Antibody substitutions against a DUF2693 domain-containing protein

The surface we are looking at belongs to a DUF2693 domain-containing protein from Cytophagales. It is built mostly from strands, which display aromatic and positively charged side chains, and from the loops around them. Our binder is an antibody Fv. All the structures and binding effects here are computed predictions, and none has been measured.

The target sequence is: MKRQLFHLAHSLRATGLSMADALKRAWQTIKLKAQMLVTPTRFTYVKEDGSERTAIGYYGAAPVVEGGKAENLASLAIRYFDTEVNGWRSFRADRLVIG

The starting antibody is: VH: QVQLVQSGAEVKKPGASVKVSCKASGYTFTDYYMNWVRQAPRQGLEWMGMINPEDGTTRYAQKFKDRVTMTRDTSTSTVYMELSSLRSEDTAVYYCARSLFEGVPQSIAYWGQGTLVTVSS VL: DIVMTQTPLSLSVTPGQPASISCRSSESKKDDDEVFLVYWYLHKPGQPPQLLIYLNDFLFSGVPDRFSGSGSGTDFTLKISRVEAEDVGVYYCMQAARLPFTFGGGTKVEIK

In silico complex, binder last:
């Protein structure tokens, strides 16, 4: 938990954020991931083409718990299962809409 | 511990049907999709279809849709695959295989031991 | 149907040396945020296939960390940092982005 926060914050800082802003965004990203592990969760992000997507995302029962040996804690790419289209998607932590 | 135990090998003549069973244990049977995948001798793996054991809904590969039927019995935690109008090309090992994620079909993770079906005249 | 083109067809490796297997899909993602799902399997003689890598780059439970997956767009790779005798078998990629799920043709890995 603390290790994931600092690894993600350092990756976010490399995109040009202050350390304070990077930590705030990293924390909100980690909270969203934790919520999606237990329940479908609504969130919004900006796609690479500049458009917004609001999704209801889910991780399912626990692929991270069962097979999560090698998660890249520094990755800005966050994968989720989109429950509205029944497909996997990814968003970037630096493009998550903080609300 | 997830276990998928399939029925035994079968020898069939062309034109017959075969029904292979796959008994699941070690998890909540209705929570995960079940796939069927086959492998003919010296060939690769071929997905045939899947069933959602909760409601019995199926999706079949177009190649098999006119000859394959997948069903389940929730009281015995068992899925079945029946292939009709058998040809020699249907000689293969047939696997049942469970999805990785609860309620999510786009994966295959846990495999049964396989059932050899031989079609010969 | 999506065709998964797997290369090489066979690979003969000295124990302890790295190995790399490529898989190329005939289609790509529809949206920039879609994940094109690739899975990697090892099929050893006399055993059912076993899952190695799920969701492109996650290591499945119990699989040694000498295995890794990567890829984007249409190009996906399985790497073995140091091949061991127990790694012998046929490796398959599978796409689960669209039905029907389709497998690559396989890569036979042998020890030299």
């Amino acid at each position: 938990m603390k290790r994931q926060l600092f690894h993600l914050a350092h990756s976010l800082r490399a995109t040009g954020l202050s350390m304070a802003d990077a930590l705030k965004r990293a924390w909100q990203t980690i909270k969203l991931k934790a919520q999606m592990l237990v329940t479908p969760t609504r969130f919004t992000y900006v796609k690479e083409d500049g458009s917004e997507r609001t999704a209801i995302g889910y991780y399912g029962a626990a692929p991270v718990v069962e097979g999560g040996k090698a998660e890249n804690l520094a990755s800005l790419a966050i994968r989720y299962f989109d429950t509205e289209v029944n497909g996997w998607r990814s968003f970037r932590a630096d493009r998550l809409v903080i609300g | 511990q997830v276990q998928l135990v399939q029925s035994g090998a079968e020898v069939k003549k062309p034109g017959a049907s075969v029904k292979v069973s796959c008994k699941a244990s070690g998890y909540t049977f209705t929570d995960y999709y079940m796939n069927w995948v086959r492998q003919a001798p010296r060939q690769g793996l071929e997905w045939m279809g899947m069933i959602n054991p909760e409601d019995g809904t199926t999706r079949y590969a177009q190649k098999f849709k006119d000859r394959v039927t997948m069903t389940r019995d929730t009281s015995t935690s068992t899925v079945y695959m029946e292939l009709s109008s058998l040809r020699s090309e249907d000689t293969a090992v047939y696997y049942c295989a469970r999805s990785l994620f609860e309620g999510v079909p786009q994966s295959i993770a846990y495999w049964g031991q396989g059932t050899l079906v031989t079609v010969s005249s | 149907d999506i065709v998964m083109t797997q290369t090489p067809l066979s690979l003969s490796v000295t124990p302890g040396q790295p190995a790399s297997i490529s898989c190329r899909s005939s289609e790509s993602k529809k949206d920039d945020d879609e994940v094109f799902l690739v899975y990697w399997y090892l099929h050893k003689p006399g055993q059912p296939p076993q899952l190695l890598i799920y969701l492109n780059d996650f290591l499945f439970s119990g699989v040694p960390d000498r295995f890794s997956g990567s890829g984007s767009g249409t190009d996906f790779t399985l790497k073995i940092s140091r091949v061991e005798a127990e790694d012998v078998g046929v490796y398959y990629c599978m796409q689960a982005a669209r039905l029907p799920f389709t497998f690559g043709g396989g890569t036979k890995v042998e020890i030299k």

Numbering runs sequentially along each chain and follows no antibody convention. At the start, the first light-chain loop sets aspartates against target R53 and R89, the second reaches target R79, and the third heavy-chain loop lies against target F81 and W88. This antibody is the current lead until something outranks it.

We begin with light-chain D33S, which is predicted to be strongly deleterious. The aspartate forms salt bridges with target R53 and R89, a hydrogen bond with Y45 and a backbone hydrogen bond with S90. With serine, the model cannot place the antibody reliably. A plausible reading is that a small, neutral hydroxyl cannot replace a carboxylate between arginines.

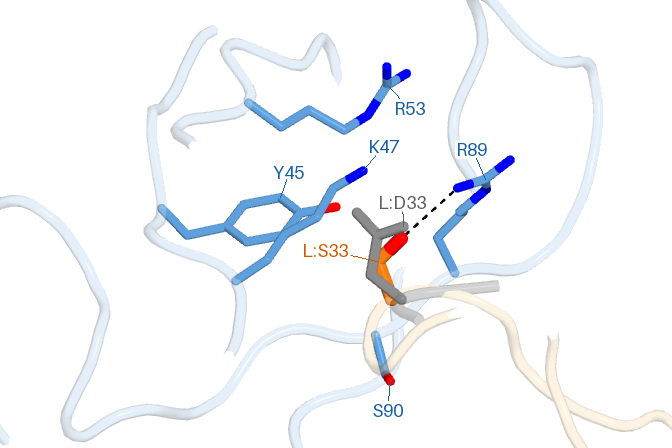
Light-chain D33S is shown with the old side chain in gray, the new one in orange, and target Y45, K47, R53, R89 and S90 in blue. Dashes in these pictures mark polar contacts in a single prediction; the discussion ignores those that don't recur across predictions.

Light-chain V35W+D57N is predicted to bind more weakly than the current lead. Light-chain V35 nestles among target R79, W88, R89 and S90, while light-chain D57 pairs with target R79. The variant has no dependable docked structure. Crowding by tryptophan or loss of the charge could each be responsible.

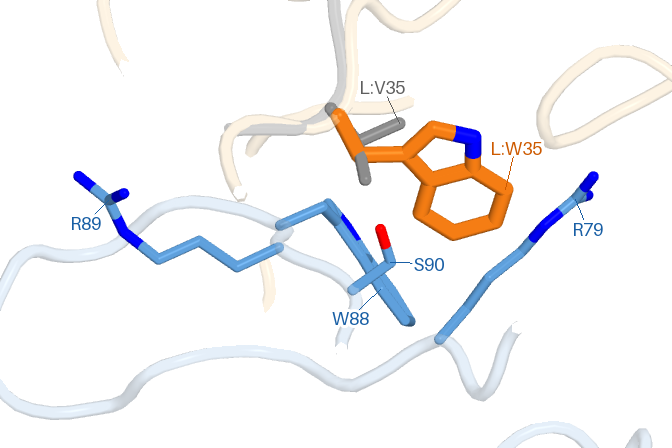
Light-chain V35W is shown with target R79, W88, R89 and S90.

With light-chain E34G, the antibody is far less likely to bind, by the model. The glutamate only grazes target W88 and R89, so its contacts do not explain why the variant finds no clear binding position. Perhaps glycine loosens the loop that presents its neighbors.

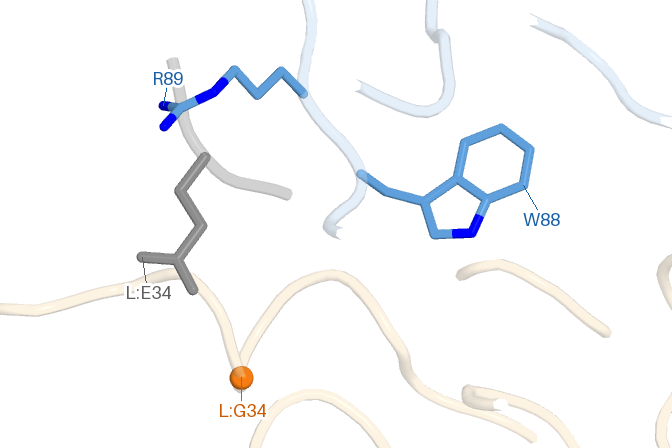
Light-chain E34G is laid onto the earlier design's pose, beside target W88 and R89.

Next comes light-chain D33V+S61Y, predicted to bind much more weakly. Valine has no charge to offer the target arginines, and tyrosine adds bulk where serine just brushes target E66. The modelled complex is uncertain. Given D33S, we can suspect the missing aspartate, though the substitutions are not separated here.

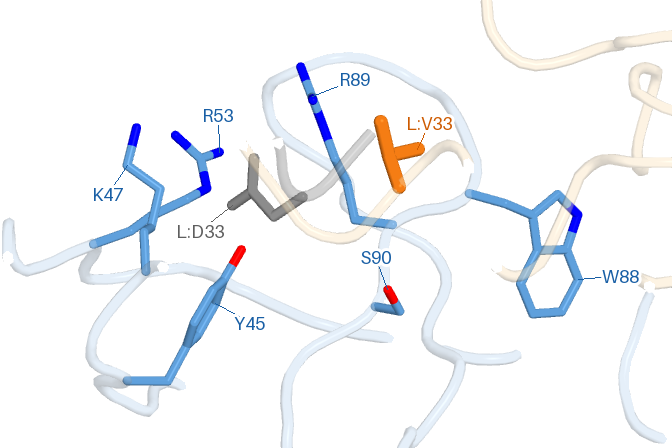
Light-chain D33V is shown among target Y45, K47, R53 and R89.

Heavy-chain Y32F + light-chain D33T is predicted to be deleterious. The heavy-chain tyrosine makes no lasting contact with the target, whereas threonine removes the carboxylate serving target R53 and R89. That seems the likelier cause, but there is no trustworthy structure to inspect.

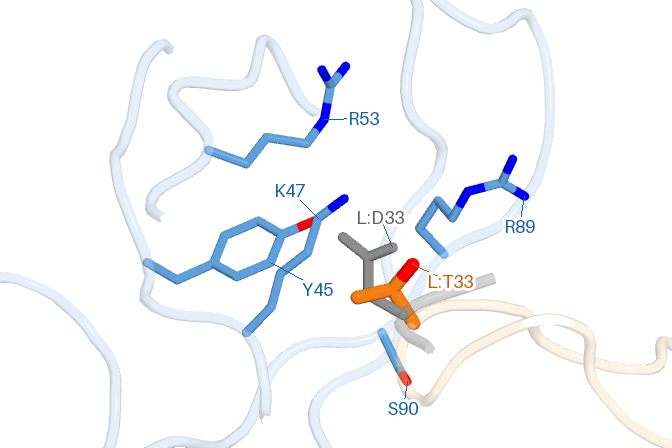
Light-chain D33T is shown with target Y45, R53, R89 and S90.

Heavy-chain G103H+Q106H is predicted to bind more tightly and becomes the current lead. Where glycine made no consistent contact, heavy-chain H103 rests on target Y58, as heavy-chain V104 now does too. Heavy-chain H106 trades glutamine's hydrogen bond to the target N86 backbone for packing against F81 and W88, plus a backbone hydrogen bond to W88. Fuller coverage of these aromatics probably helps, though we cannot credit either histidine alone.

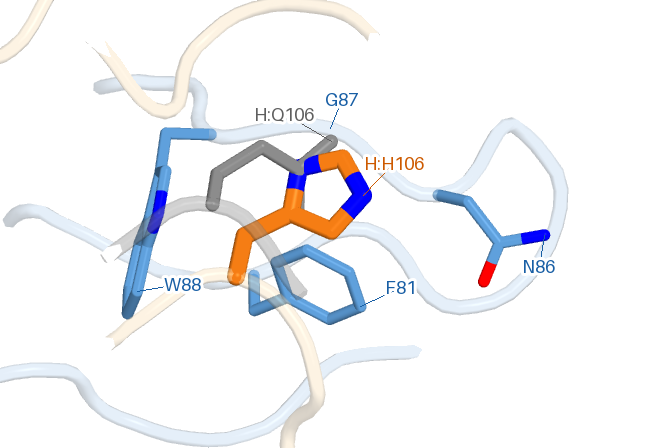
Heavy-chain Q106H is shown with target F81, N86 and W88.

For light-chain D33Y+V35D, the prediction is much weaker binding. An aromatic ring replaces the acid facing the target arginines, and a charge replaces the valine lying against target W88. Either could be a poor match, and the model settles on no convincing arrangement.

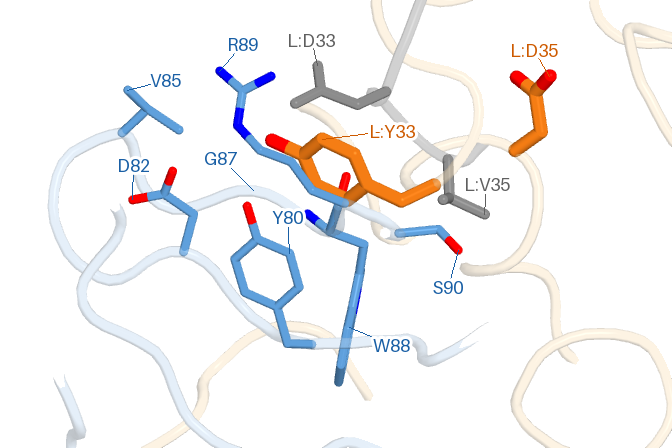
Light-chain D33Y+V35D is laid onto the earlier design's pose, near target W88, R89 and S90.

Light-chain Y54A+S61I is predicted to be neutral. Trimming the framework tyrosine removes its packing against target A62 and P63. Meanwhile, position 61 moves from target V65 to P63, where isoleucine packs and makes a backbone hydrogen bond. The losses and gains may cancel, and the current lead stays.

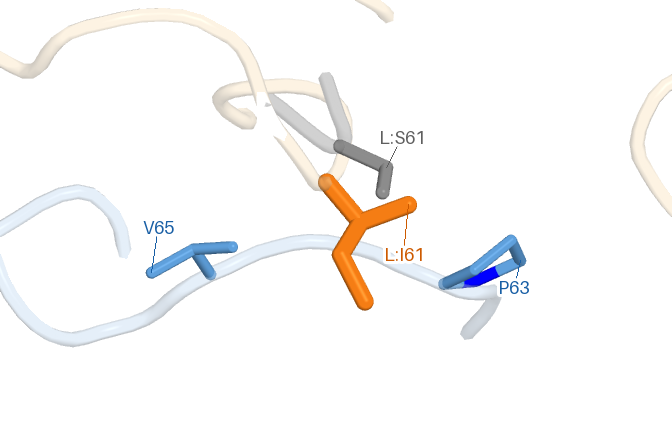
Light-chain S61I is shown with target P63 and V65.

Light-chain F58M is predicted to be beneficial, and we carry it forward. In this comparison, phenylalanine and methionine both lie against target E71, so the contacts offer no explanation. A flexible side chain in this second light-chain loop may simply fit more easily.

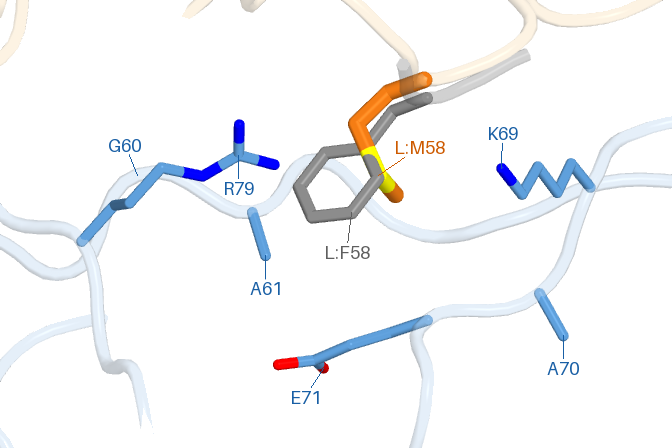
Light-chain F58M is shown near target K69, E71 and R79.

Heavy-chain E102D + light-chain D33E is less likely to bind, by the model. Neither heavy-chain acid engages the target steadily. Light-chain E33 keeps the backbone bond to target S90, but loses the Y45 hydrogen bond and the arginine salt bridges. It reaches the backbone of target E48 instead, close to that residue's negative charge. This suggests that length matters as well as charge.

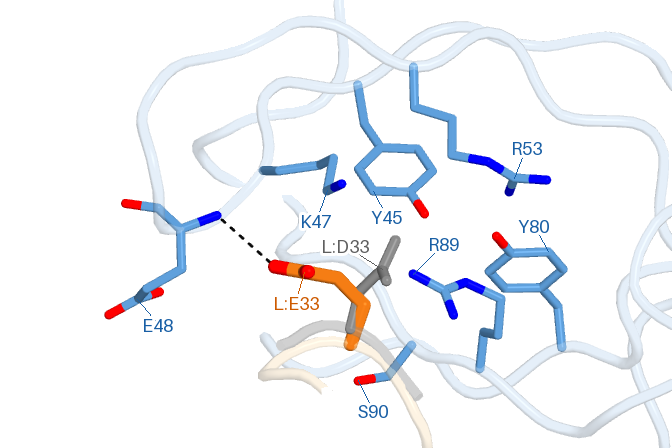
Light-chain D33E is shown with target Y45, E48, R53 and R89.

Now take heavy-chain P105W, predicted to be strongly deleterious. Proline sits against target F81, whereas tryptophan merely skims N86. Next door, heavy-chain H106 loses its backbone hydrogen bond to target W88 and bonds to the N86 backbone instead. Proline probably supplies both a compact contact and a useful loop shape.

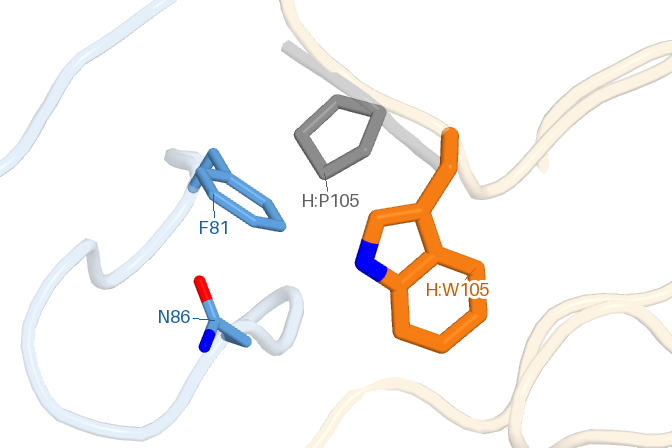
Heavy-chain P105W is shown with target F81 and N86.

Light-chain D31E+A97S leaves predicted binding about the same and is not kept. Glutamate preserves the salt bridges to target R53 and R89, though not to K47. At light-chain position 97, either residue hardly reaches target N86. Position 31 seems to have room for a longer acid.

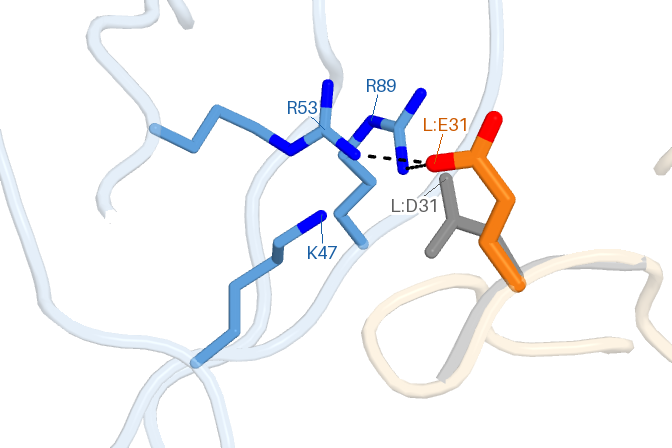
Light-chain D31E is shown with target K47, R53 and R89.

Light-chain D33E+S61G is predicted to bind more weakly. This time glutamate retains the salt bridge to target R89, but it again loses the R53 bridge and Y45 hydrogen bond and approaches E48. Glycine also gives up serine's packing against target V65, so both substitutions may contribute.

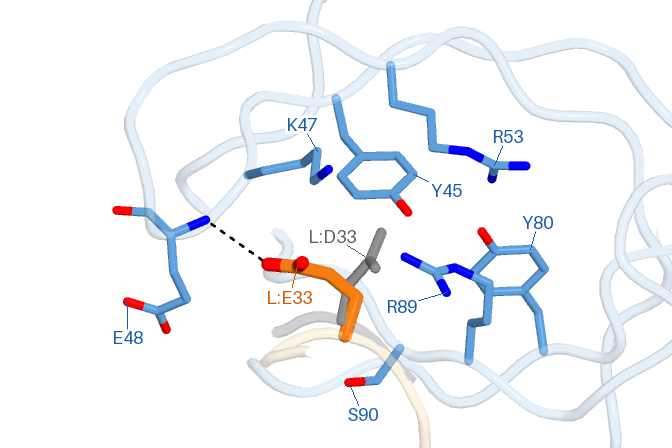
Light-chain D33E is shown among target Y45, K47, E48, R53 and R89.

The predicted effect of light-chain D31S+L55F is neutral, and the current lead stands. Serine replaces aspartate's salt bridges with a hydrogen bond to target R89. Phenylalanine stays against target W88 and packs against R79, where leucine made a backbone hydrogen bond. Light-chain D33 and D57 lose their bridges to target R53 and R79, respectively, while light-chain M58 and L59 gain contacts with target K69, which may compensate.

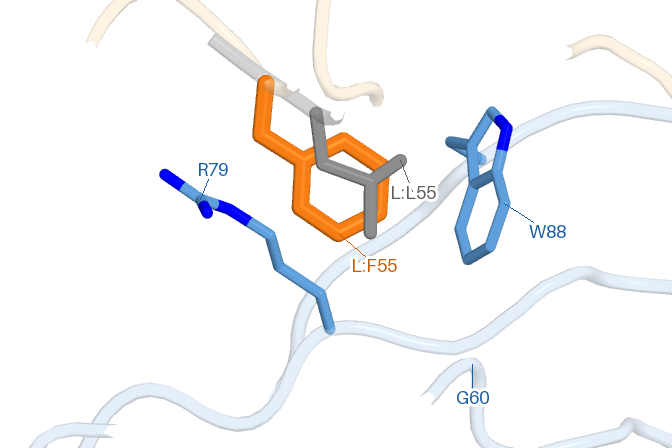
Light-chain L55F is shown with target G60, R79 and W88.

Light-chain L37A+Y39F is more likely to bind, by the model, and takes over as the current lead. Alanine touches target W88 as leucine did, while phenylalanine drops tyrosine's glancing contact with it. No new contact explains the gain. Together, the smaller side chains might let the tryptophan settle more comfortably.

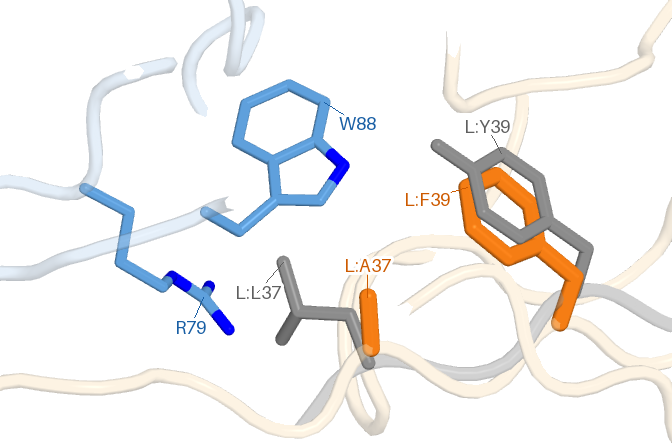
Light-chain L37A+Y39F is shown with target R79 and W88.

Light-chain A37S is predicted to be neutral, so alanine remains. Serine keeps the packing against target W88 and adds a hydrogen bond to it. That bond may only repay the cost of taking a hydroxyl out of water.

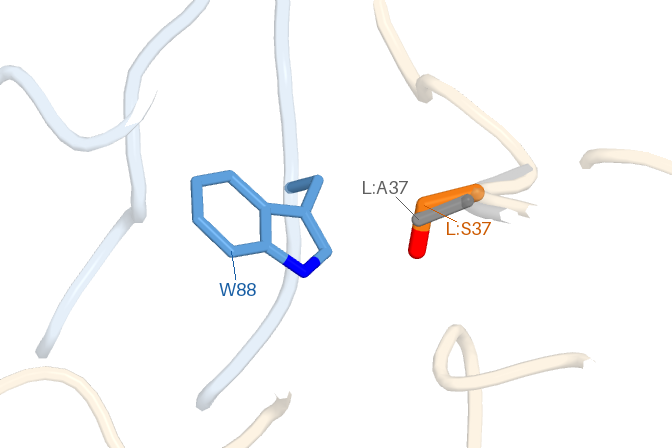
Light-chain A37S is shown beside target W88.

Heavy-chain F101Q + light-chain M58F is about as likely to bind as the current lead, by the model, and is not kept. Glutamine exchanges packing against target W88 for a hydrogen bond to the Y59 backbone. Light-chain M58, here against target P63, V64 and R79, gives way to a ring against E71 and R79. Since methionine was favored earlier, glutamine may be offsetting its loss.

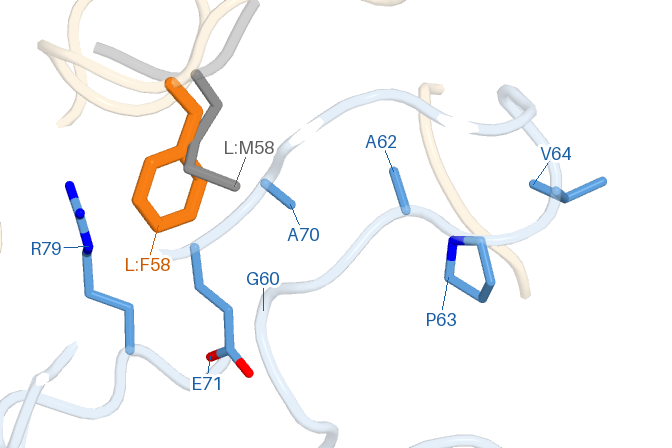
Light-chain M58F is shown with target P63, V64, E71 and R79.

The best design overall therefore carries heavy-chain G103H+Q106H and light-chain L37A+Y39F+F58M. It is predicted to bind much more tightly than the start, with moderate confidence in the modelled interface.

Its sequence is: VH: QVQLVQSGAEVKKPGASVKVSCKASGYTFTDYYMNWVRQAPRQGLEWMGMINPEDGTTRYAQKFKDRVTMTRDTSTSTVYMELSSLRSEDTAVYYCARSLFEHVPHSIAYWGQGTLVTVSS VL: DIVMTQTPLSLSVTPGQPASISCRSSESKKDDDEVFAVFWYLHKPGQPPQLLIYLNDMLFSGVPDRFSGSGSGTDFTLKISRVEAEDVGVYYCMQAARLPFTFGGGTKVEIK

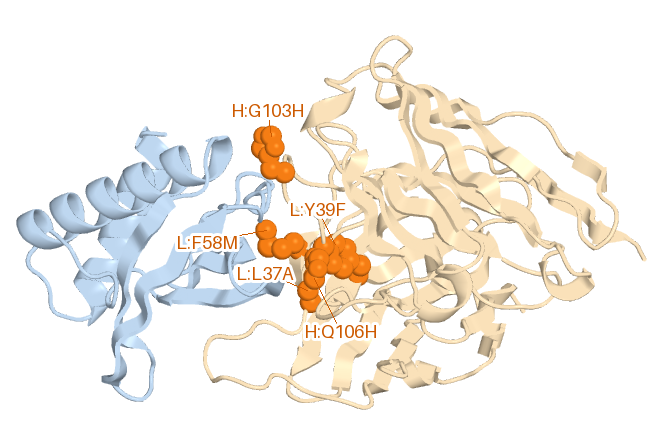
The whole final complex is shown with the target in pale blue, the binder in pale orange, and side chains that differ from the start as orange spheres.

So what does this target want? At target Y45, R53 and R89, the predictions favor a short acid, light-chain D33. Every design replacing it fares worse, even with glutamate, whereas light-chain position 31 is more forgiving. They also favor keeping light-chain E34, compact V35 and acidic D57, although the last two are changed only in combinations.

Over target Y58, F81 and W88, the predictions favor the heavy-chain histidine pair at 103 and 106, with P105 retained. On the light chain, they favor a small residue at 37 beside target W88, accompanied by F39, and flexible methionine at 58. The choices to avoid, by the model, are glycine at light-chain 34, tryptophan at heavy-chain 105, and probably bulk or negative charge at light-chain 35.